# Designing an antibody Fv against a Fusobacterium KTSC domain

An aspartate sits amid the hydrophobic side chains of a loop on our target, a KTSC domain-containing protein from Fusobacterium. That loop, with neighboring helices and strands, forms the site for an antibody Fv. Every structure here, and every gain, loss or tie in binding, is computed rather than measured.

Target sequence: MDNIFLKNLDSELLKHLEYIPDKNILVVTFQNNNEYLYENVTSEIFETLKTAKSNPLYEYSYGKCFHRLIRSFPDVYIFHKIG

Starting Fv: VH: QVQLQESGPGLVKPSETLSLTCTVSGGSVMSENVFLGWIRQPPGKGLEWIGSIVPEGFTLYNPSLKSRVTISVDTSKNQFSLKMNSMTAADTAVYYCARIGRNSSRRLLRDENEQHNYWGQGTLVTVSS VL: QSALTQPPSVSGAPGQRVAISCTGSSAKTEQLPTVHWYQQLPRTAPKLLIYGKDKRPSGVPDRFSGSQSGTSASLVITGLQPEDEADYFCQSLDYKLVMRVFGTGTKVTVL

Computed backbone of the complex, before any changes:
């Protein structure tokens, strides 16, 4: 399956997303250029994040969606700083 | 050894605000790989997450409690706190604080960091008129 | 109602095997997020028993094991001992409500 790369997101927090579906890996580049790898991110979770701008539950925000779905659960989405 | 201790009143009147503090010893209250939580257990019933907070200050609250709950951290005192407004008899429970995280890593031969959970012993809060 | 479903009780004789299921109540097309297991002895705080589906913290005996597939998870205790008599809770994530949820709890009785 092909990796998905989203660049220059309309977000105050998130700059780029790279999703590796075969490994359930999300790589996030933040606006400060720090880069983190998140494990256990299923395609359903990634699709929710990818479509956050059309979802009122997350106030149409990539940043709020990322915090609520992924960053708040480091016991599920294990993360590592990689850059 | 990281240890957690809840402190606060054991008795609260209906409509009043509960204020609990969790003091962390044997380690820092916060680090990048840690989150802090409050959990409660009504007598004879199961466990319920109240909410959590991560180092960036982002809080996550149980939606059924969100309108009346605040979790905060005071790093200078190595403490974190729970405030819960408008207490009712249904809020009578044992309240636990928890610090949950993973070893800070290092490029270890082991392929993952061990998760550790530190819980306070719990404090009973009774809401009674 | 928002909790994961567990059997209310299971029992076994010393040395036997017991298994505790933890089943999500969401649509069958959704996978259950990573499950953790807790042991709670009477009048004590819960203790982490299994994290990340199947991993044991230091100090947890290898007679405790976890597994997870699809919409359910399982905790297995082999070589059941009298001190294993406790309540056991699974815990996972409800990403629709955006909260951590505990299972309904299972009382293990050693006969």
């Amino acid at each position: 399956m092909d990796n998905i790369f989203l660049k220059n997101l309309d977000s105050e927090l998130l700059k780029h997303l790279e999703y590796i579906p075969d490994k359930n890996i999300l790589v996030v580049t933040f606006q400060n250029n720090n880069e983190y790898l998140y494990e256990n991110v299923t395609s359903e979770i990634f699709e929710t994040l990818k479509t956050a701008k059309s979802n009122p539950l997350y106030e149409y925000s990539y940043g709020k969606c990322f915090h609520r779905l992924i960053r708040s659960f480091p016991d599920v989405y294990i993360f590592h700083k990689i850059g | 050894q990281v240890q957690l201790q809840e402190s606060g009143p054991g008795l609260v009147k209906p409509s009043e605000t509960l204020s609990l503090t969790c003091t962390v010893s044997g380690g820092s209250v916060m680090s990048e790989n840690v989150f802090l939580g409050w959990i409660r257990q009504p007598p004879g019933k199961g466990l319920e997450w109240i909410g959590s907070i991560v180092p960036e200050g982002f809080t996550l609250y149980n939606p059924s409690l969100k309108s009346r709950v605040t979790i905060s951290v005071d790093t200078s005192k190595n403490q974190f706190s729970l405030k819960m407004n408008s207490m009712t008899a249904a809020d009578t429970a044992v309240y636990y604080c928890a610090r949950i995280g993973r070893n800070s890593s290092r490029r270890l031969l082991r392929d993952e960091n061990e998760q550790h959970n530190y819980w306070g012993q719990g404090t009973l809060v009774t809401v009674s008129s | 109602q928002s909790a994961l479903t567990q059997p209310p009780s299971v029992s076994g004789a010393p040395g036997q095997r017991v298994a505790i299921s933890c089943t999500g109540s969401s649509a069958k097309t959704e996978q259950l997020p990573t499950v953790h297991w807790y042991q709670q002895l009477p009048r004590t705080a819960p203790k982490l028993l299994i994290y990340g589906k199947d991993k044991r913290p230091s100090g947890v005996p290898d007679r405790f094991s976890g597994s997870q597939s699809g919409t359910s998870a399982s905790l297995v205790i082999t070589g059941l001992q009298p001190e294993d008599e406790a309540d056991y809770f699974c815990q996972s994530l409800d990403y629709k409500l955006v909260m951590r949820v505990f299972g309904t709890g299972t009382k293990v009785t050693v006969l």

Numbering runs sequentially along each chain. Binder residues are labeled heavy-chain or light-chain, and each variant is made from and compared with the current lead, initially the starting Fv.

## 1. Light-chain R100N

Light-chain R100N, compared with the current lead, produces much looser predicted binding. The CDR-L3 arginine packs on target F73, hydrogen-bonds to the backbone of target S72 and forms a salt bridge with the loop aspartate, D75. Asparagine keeps only the packing, and light-chain H36 also loses its hydrogen bond to the target's D75 backbone. A short, neutral amide probably lacks both the reach and the charge needed here.

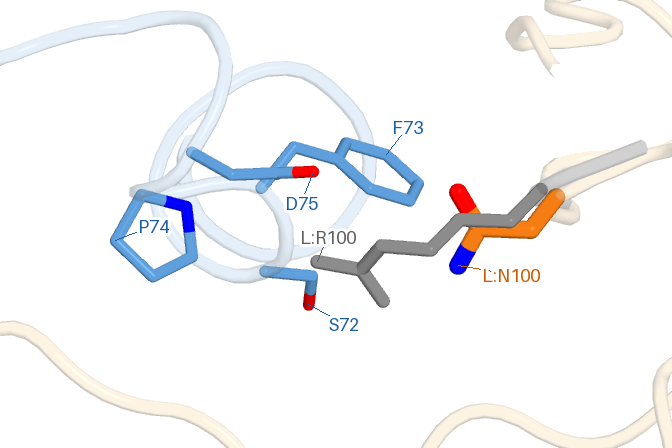
Light-chain R100N beside target S72, F73, P74 and D75, with the old side chain gray, the new one orange and target residues blue. Each close-up shows one of several predicted models, with close polar atoms joined by dashes; the discussion ignores those that don't recur across predictions.

## 2. Light-chain R100D

As far as binding goes, light-chain R100D is predicted to be strongly detrimental. Packing on target F73 survives, but the salt bridge and backbone hydrogen bond go, and a carboxylate now lies near target D75. Repulsion probably contributes, although the asparagine result suggests that losing the arginine is costly enough.

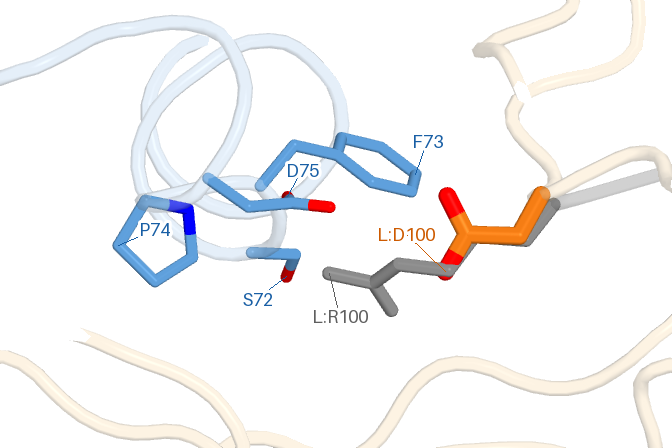
Light-chain R100D with target S72, F73, P74 and D75.

## 3. Light-chain L93F

With light-chain L93F, modelled affinity falls sharply. This CDR-L3 leucine nestles against target F73, V76 and Y77. Phenylalanine keeps F73 and reaches L69 but leaves the other two, while light-chain H36 and Y95 lose their hydrogen bonds to the target. The rigid ring seems to fit poorly and unsettle its neighbors.

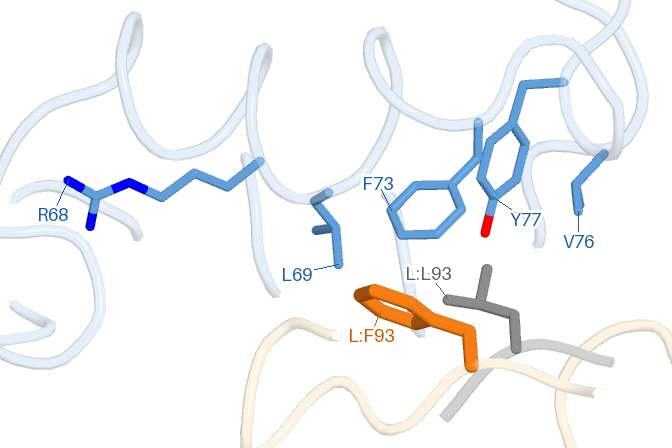
Light-chain L93F among target R68, L69, F73, V76 and Y77.

## 4. Light-chain Y95W

Following light-chain Y95W, the Fv is predicted to bind more strongly. The CDR-L3 tyrosine packs on the helix residues E44 and I45 of the target and hydrogen-bonds to E44. Tryptophan gives up that bond but packs on both, so its broader ring may cover the helix well enough to outweigh the loss. This variant becomes the current lead.

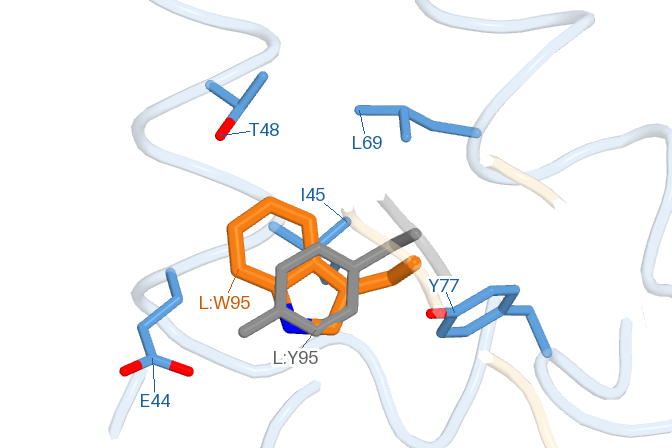
Light-chain Y95W near target E44, I45, T48, L69 and Y77.

## 5. Heavy-chain E32L with light-chain Q91K and L93W

Taken together, heavy-chain E32L, light-chain Q91K and light-chain L93W appear to disfavor predicted binding heavily. In the lead, heavy-chain E32 in CDR-H1 hydrogen-bonds to target Y36, makes a backbone hydrogen bond with R71 and packs on F79. Light-chain Q91 in CDR-L3 only grazes target D75, and light-chain L93 sits against the hydrophobic loop.

The variant cannot be placed reliably on the target, so its contacts are unknown. Tryptophan is a suspect, given the phenylalanine result at that position, but no substitution is isolated.

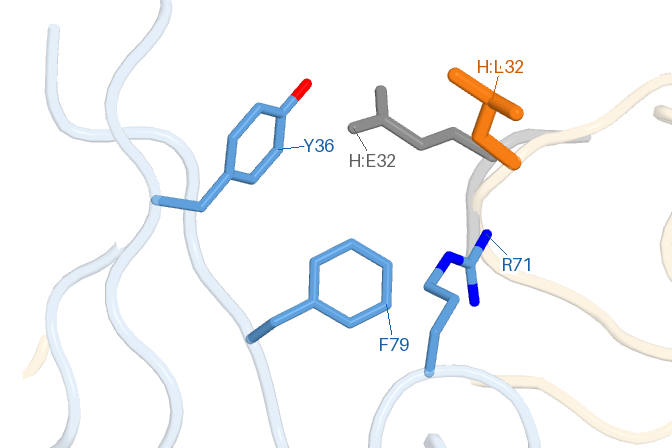
Heavy-chain E32L, laid onto the earlier design's pose, with target Y36, R71 and F79.

## 6. Light-chain H36Y

Light-chain H36Y, set against the current lead, gives far looser computed binding. Both side chains hydrogen-bond from CDR-L1 to the backbone of target D75, but tyrosine packs on V76 where histidine packs on D75. Light-chain T34 loses target V76 and light-chain V98 loses target F73, suggesting that the longer ring disturbs the surrounding fit.

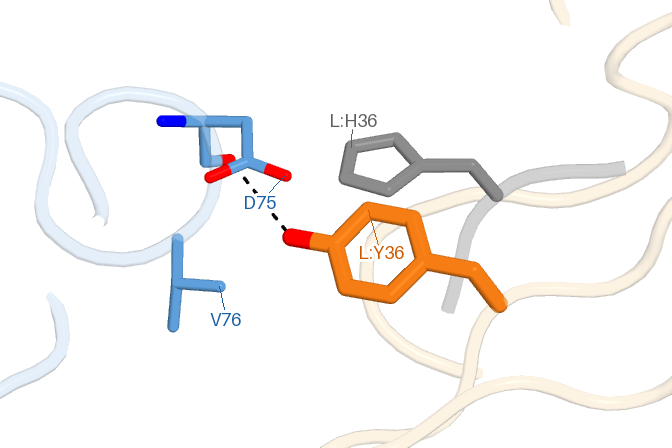
Light-chain H36Y against target D75 and V76.

## 7. Heavy-chain V54T with light-chain E30I and Q31V

For binding, the combination of heavy-chain V54T, light-chain E30I and light-chain Q31V is predicted to be very detrimental. In CDR-H2, valine packs on target R71, whereas the more polar threonine only brushes R71 and S72; heavy-chain L60 also slips off target S72. In CDR-L1, the glutamate lies near the like-charged target E44 and the glutamine skims T42 and E44, but neither replacement makes a stable contact. Weaker packing is a plausible cause, though the blame cannot be divided.

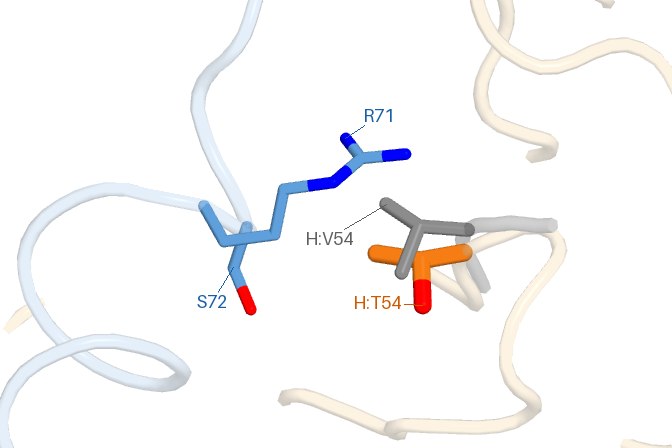
Heavy-chain V54T beside target R71 and S72.

## 8. Light-chain E30R

With light-chain E30R, affinity is expected to decrease. Reversing the charge removes a possible repulsion with target E44, but the arginine finds no lasting partner on the target, so no salt bridge results. The contacts do not explain the decline.

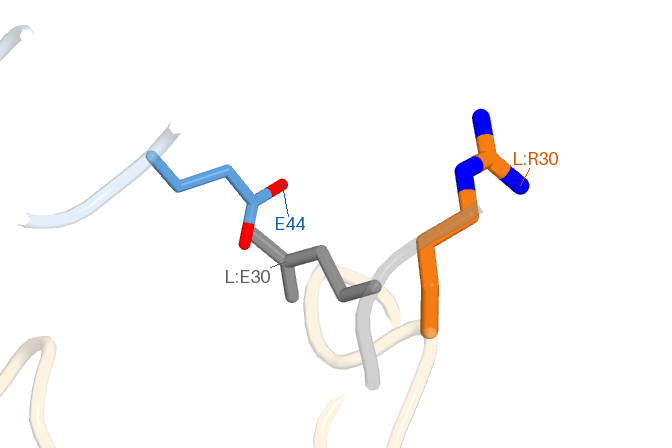
Light-chain E30R and target E44.

## 9. Heavy-chain L60F

Following heavy-chain L60F, the Fv binds more weakly in the model. The leucine, in CDR-H2, packs on target S72 and F73. Phenylalanine retains only F73, and light-chain V98 loses target R68. The ring may be too bulky for the end of this target helix.

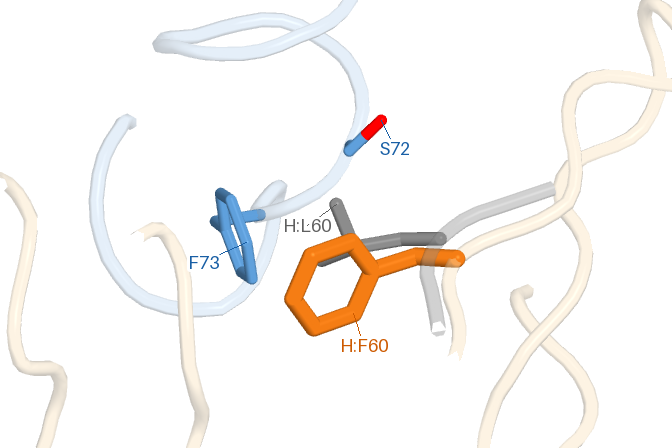
Heavy-chain L60F against target S72 and F73.

## 10. Light-chain R100H

Taken on its own, light-chain R100H appears to disfavor predicted binding strongly. Histidine packs on target F73 but loses the S72 hydrogen bond and D75 salt bridge. A new hydrogen bond from light-chain H36 to target D75 does not compensate. Shorter and mostly uncharged at neutral pH, histidine probably shares asparagine's limitations.

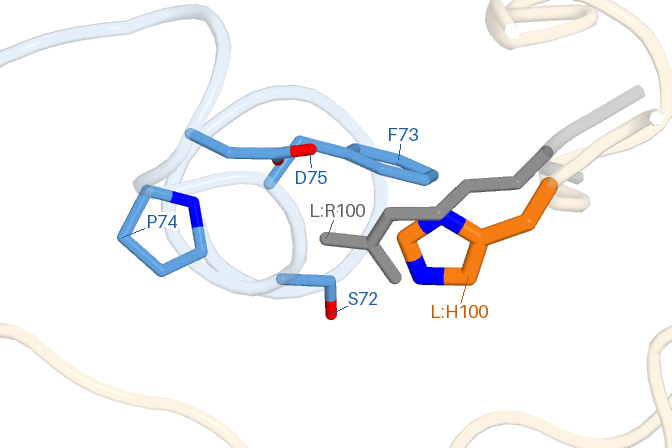
Light-chain R100H with target S72, F73, P74 and D75.

## 11. Heavy-chain L108P

Heavy-chain L108P, compared with the current lead, produces roughly equivalent predicted binding. The CDR-H3 leucine packs on target H80, and proline keeps that contact while adding L37. This position seems to tolerate either nonpolar residue, and the lead keeps leucine.

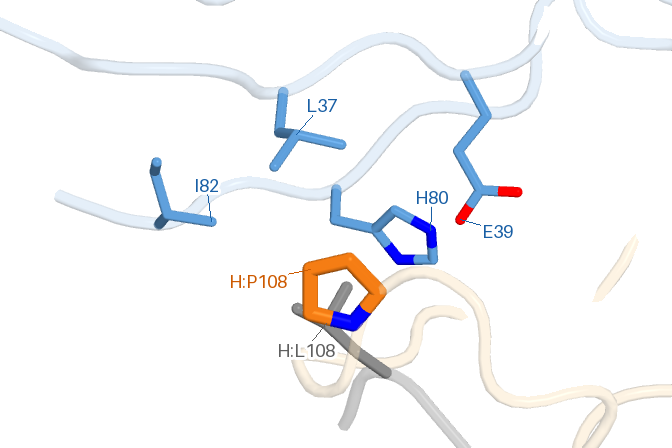
Heavy-chain L108P near target L37, E39, H80 and I82.

## 12. Heavy-chain L60V

As far as binding goes, heavy-chain L60V is computed to be beneficial. Valine preserves leucine's packing on target S72 and F73, and heavy-chain V54 now packs on S72 too. Considered alongside phenylalanine, this suggests that a smaller side chain lets CDR-H2 settle closer. Light-chain E30 is also no longer near target E44, but the same happens in variants 9 and 11 without a gain. This variant becomes the current lead.

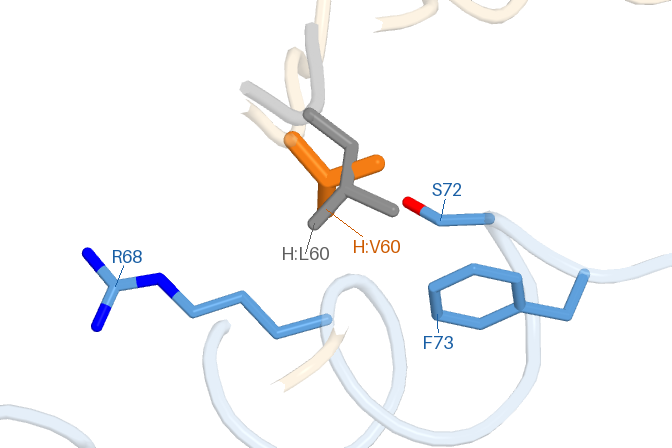
Heavy-chain L60V with target R68, S72 and F73.

## 13. Heavy-chain N33S, F35A and V54I

With heavy-chain N33S, F35A and V54I together, predicted affinity increases. In CDR-H1, serine touches target P74 and F79 only lightly, much as asparagine does F79, and alanine keeps phenylalanine's packing on P74 while releasing D75. In CDR-H2, isoleucine packs on target R71 as well as S72.

CDR-H3 engages further: heavy-chain I100 and Q115 pack on target D75, and heavy-chain R102 hydrogen-bonds to the backbone of target F79. In exchange, light-chain H36 and R100 lose their hydrogen bonds to the target backbone, and light-chain T34 no longer packs on target V76. Removing the ring may make room for CDR-H3, but the credit belongs to the set. All three substitutions pass into the current lead.

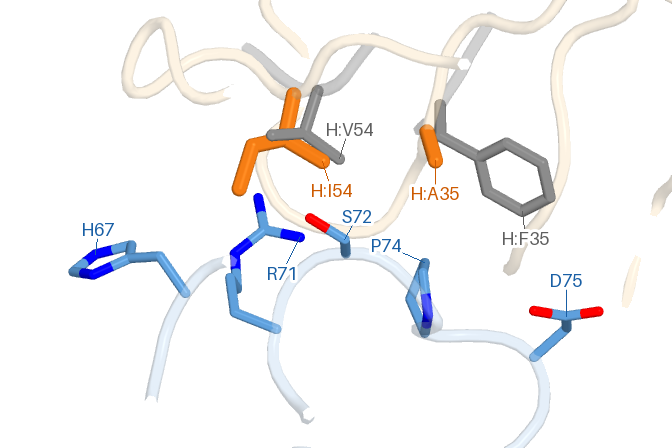
Heavy-chain V54I and F35A with target H67, R71, S72, P74 and D75.

## 14. Light-chain R100K

Following light-chain R100K, the Fv is predicted to bind about as strongly as before. Lysine reproduces arginine's packing on target F73 and salt bridge with D75, and light-chain H36 regains its backbone hydrogen bond. Although the lead has changed since the other substitutions here, the series suggests a need for a long, positive side chain. Arginine stays.

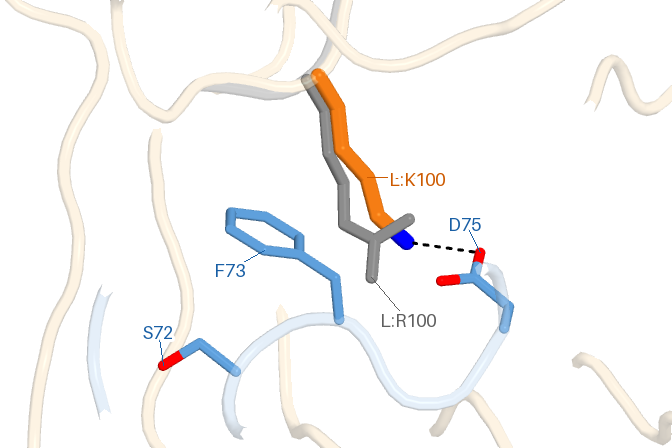
Light-chain R100K with target S72, F73 and D75.

## 15. Heavy-chain E32D

By itself, heavy-chain E32D appears binding-neutral in the model. The shorter aspartate loses the hydrogen bond to target Y36 but keeps the backbone bond with R71, while heavy-chain I54 gains target H67. The Y36 bond therefore looks dispensable, though the lead retains glutamate.

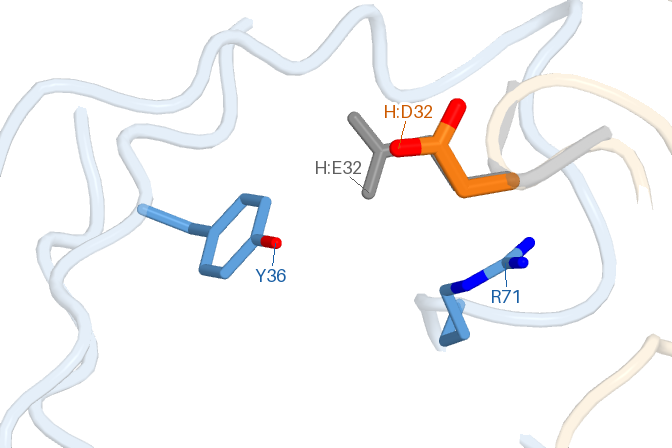
Heavy-chain E32D beside target Y36 and R71.

## 16. Light-chain T34Y

Light-chain T34Y, relative to the current lead, gives much the same computed binding. The CDR-L1 threonine now only skims target N40, D75 and V76, whereas tyrosine packs on N40. This edge of the interface seems to accept a ring without rewarding it, and threonine stays.

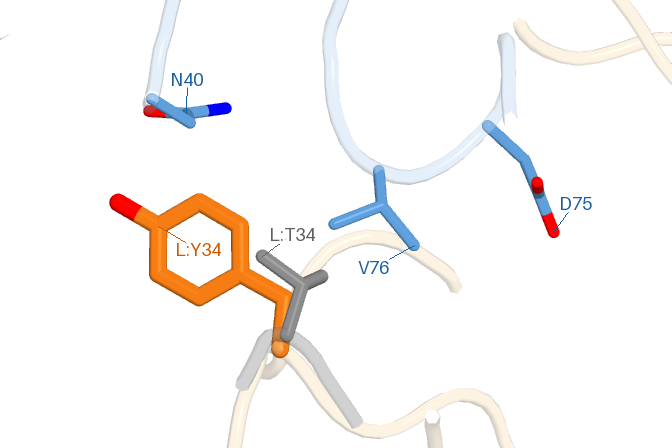
Light-chain T34Y near target N40, D75 and V76.

## 17. Heavy-chain F58Y

In terms of binding, heavy-chain F58Y is predicted to be neutral. Either ring packs from CDR-H2 on target K64 and H67, and the added hydroxyl makes no hydrogen bond to the target. A few contacts appear elsewhere without a clear benefit, so phenylalanine stays.

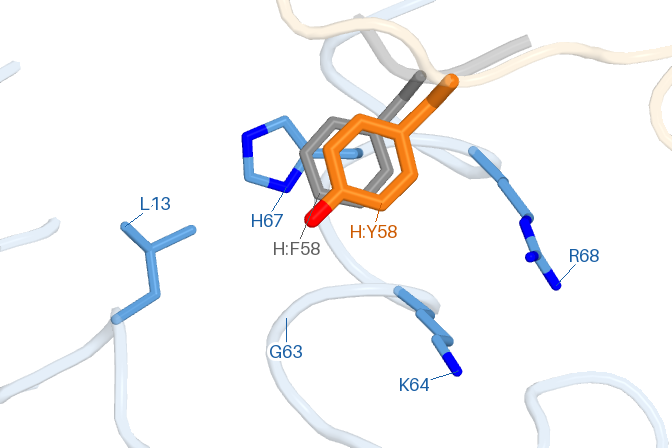
Heavy-chain F58Y among target L13, G63, K64, H67 and R68.

## What the target wants from a binder

The best design is variant 13, carrying light-chain Y95W and heavy-chain N33S, F35A, V54I and L60V. It is predicted to bind far better than the starting Fv, with a confidently modelled interface.

Final Fv: VH: QVQLQESGPGLVKPSETLSLTCTVSGGSVMSESVALGWIRQPPGKGLEWIGSIIPEGFTVYNPSLKSRVTISVDTSKNQFSLKMNSMTAADTAVYYCARIGRNSSRRLLRDENEQHNYWGQGTLVTVSS VL: QSALTQPPSVSGAPGQRVAISCTGSSAKTEQLPTVHWYQQLPRTAPKLLIYGKDKRPSGVPDRFSGSQSGTSASLVITGLQPEDEADYFCQSLDWKLVMRVFGTGTKVTVL

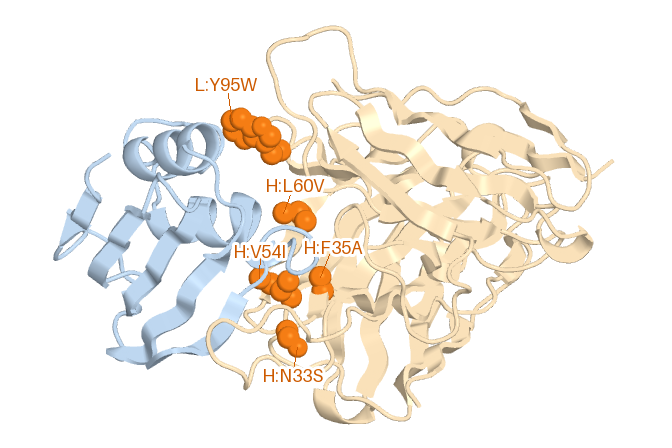
The final complex, with the target pale blue, the binder pale orange and side chains that differ from the start as orange spheres.

The predictions favor a binder centered on the target loop from F73 to Y77. Light-chain position 100 needs arginine or lysine, lying along target F73 and pairing with D75. Around them, the models prefer leucine at light-chain 93 and histidine at light-chain 36, with tryptophan at light-chain 95 covering target E44 and I45.

Along the neighboring target helix, they favor a compact valine at heavy-chain 60 and accept phenylalanine or tyrosine at heavy-chain 58. Heavy-chain E56 pairs with target R71, though it is never varied. Heavy-chain S33, A35 and I54 are supported only as a group.

The changes to avoid, by these predictions, are short, neutral or acidic side chains at light-chain 100, larger aromatic residues at light-chain 36 and 93 or heavy-chain 60, and charge reversal at light-chain 30. Extra contacts from heavy-chain 108 and light-chain 34 are tolerated but bring no predicted gain.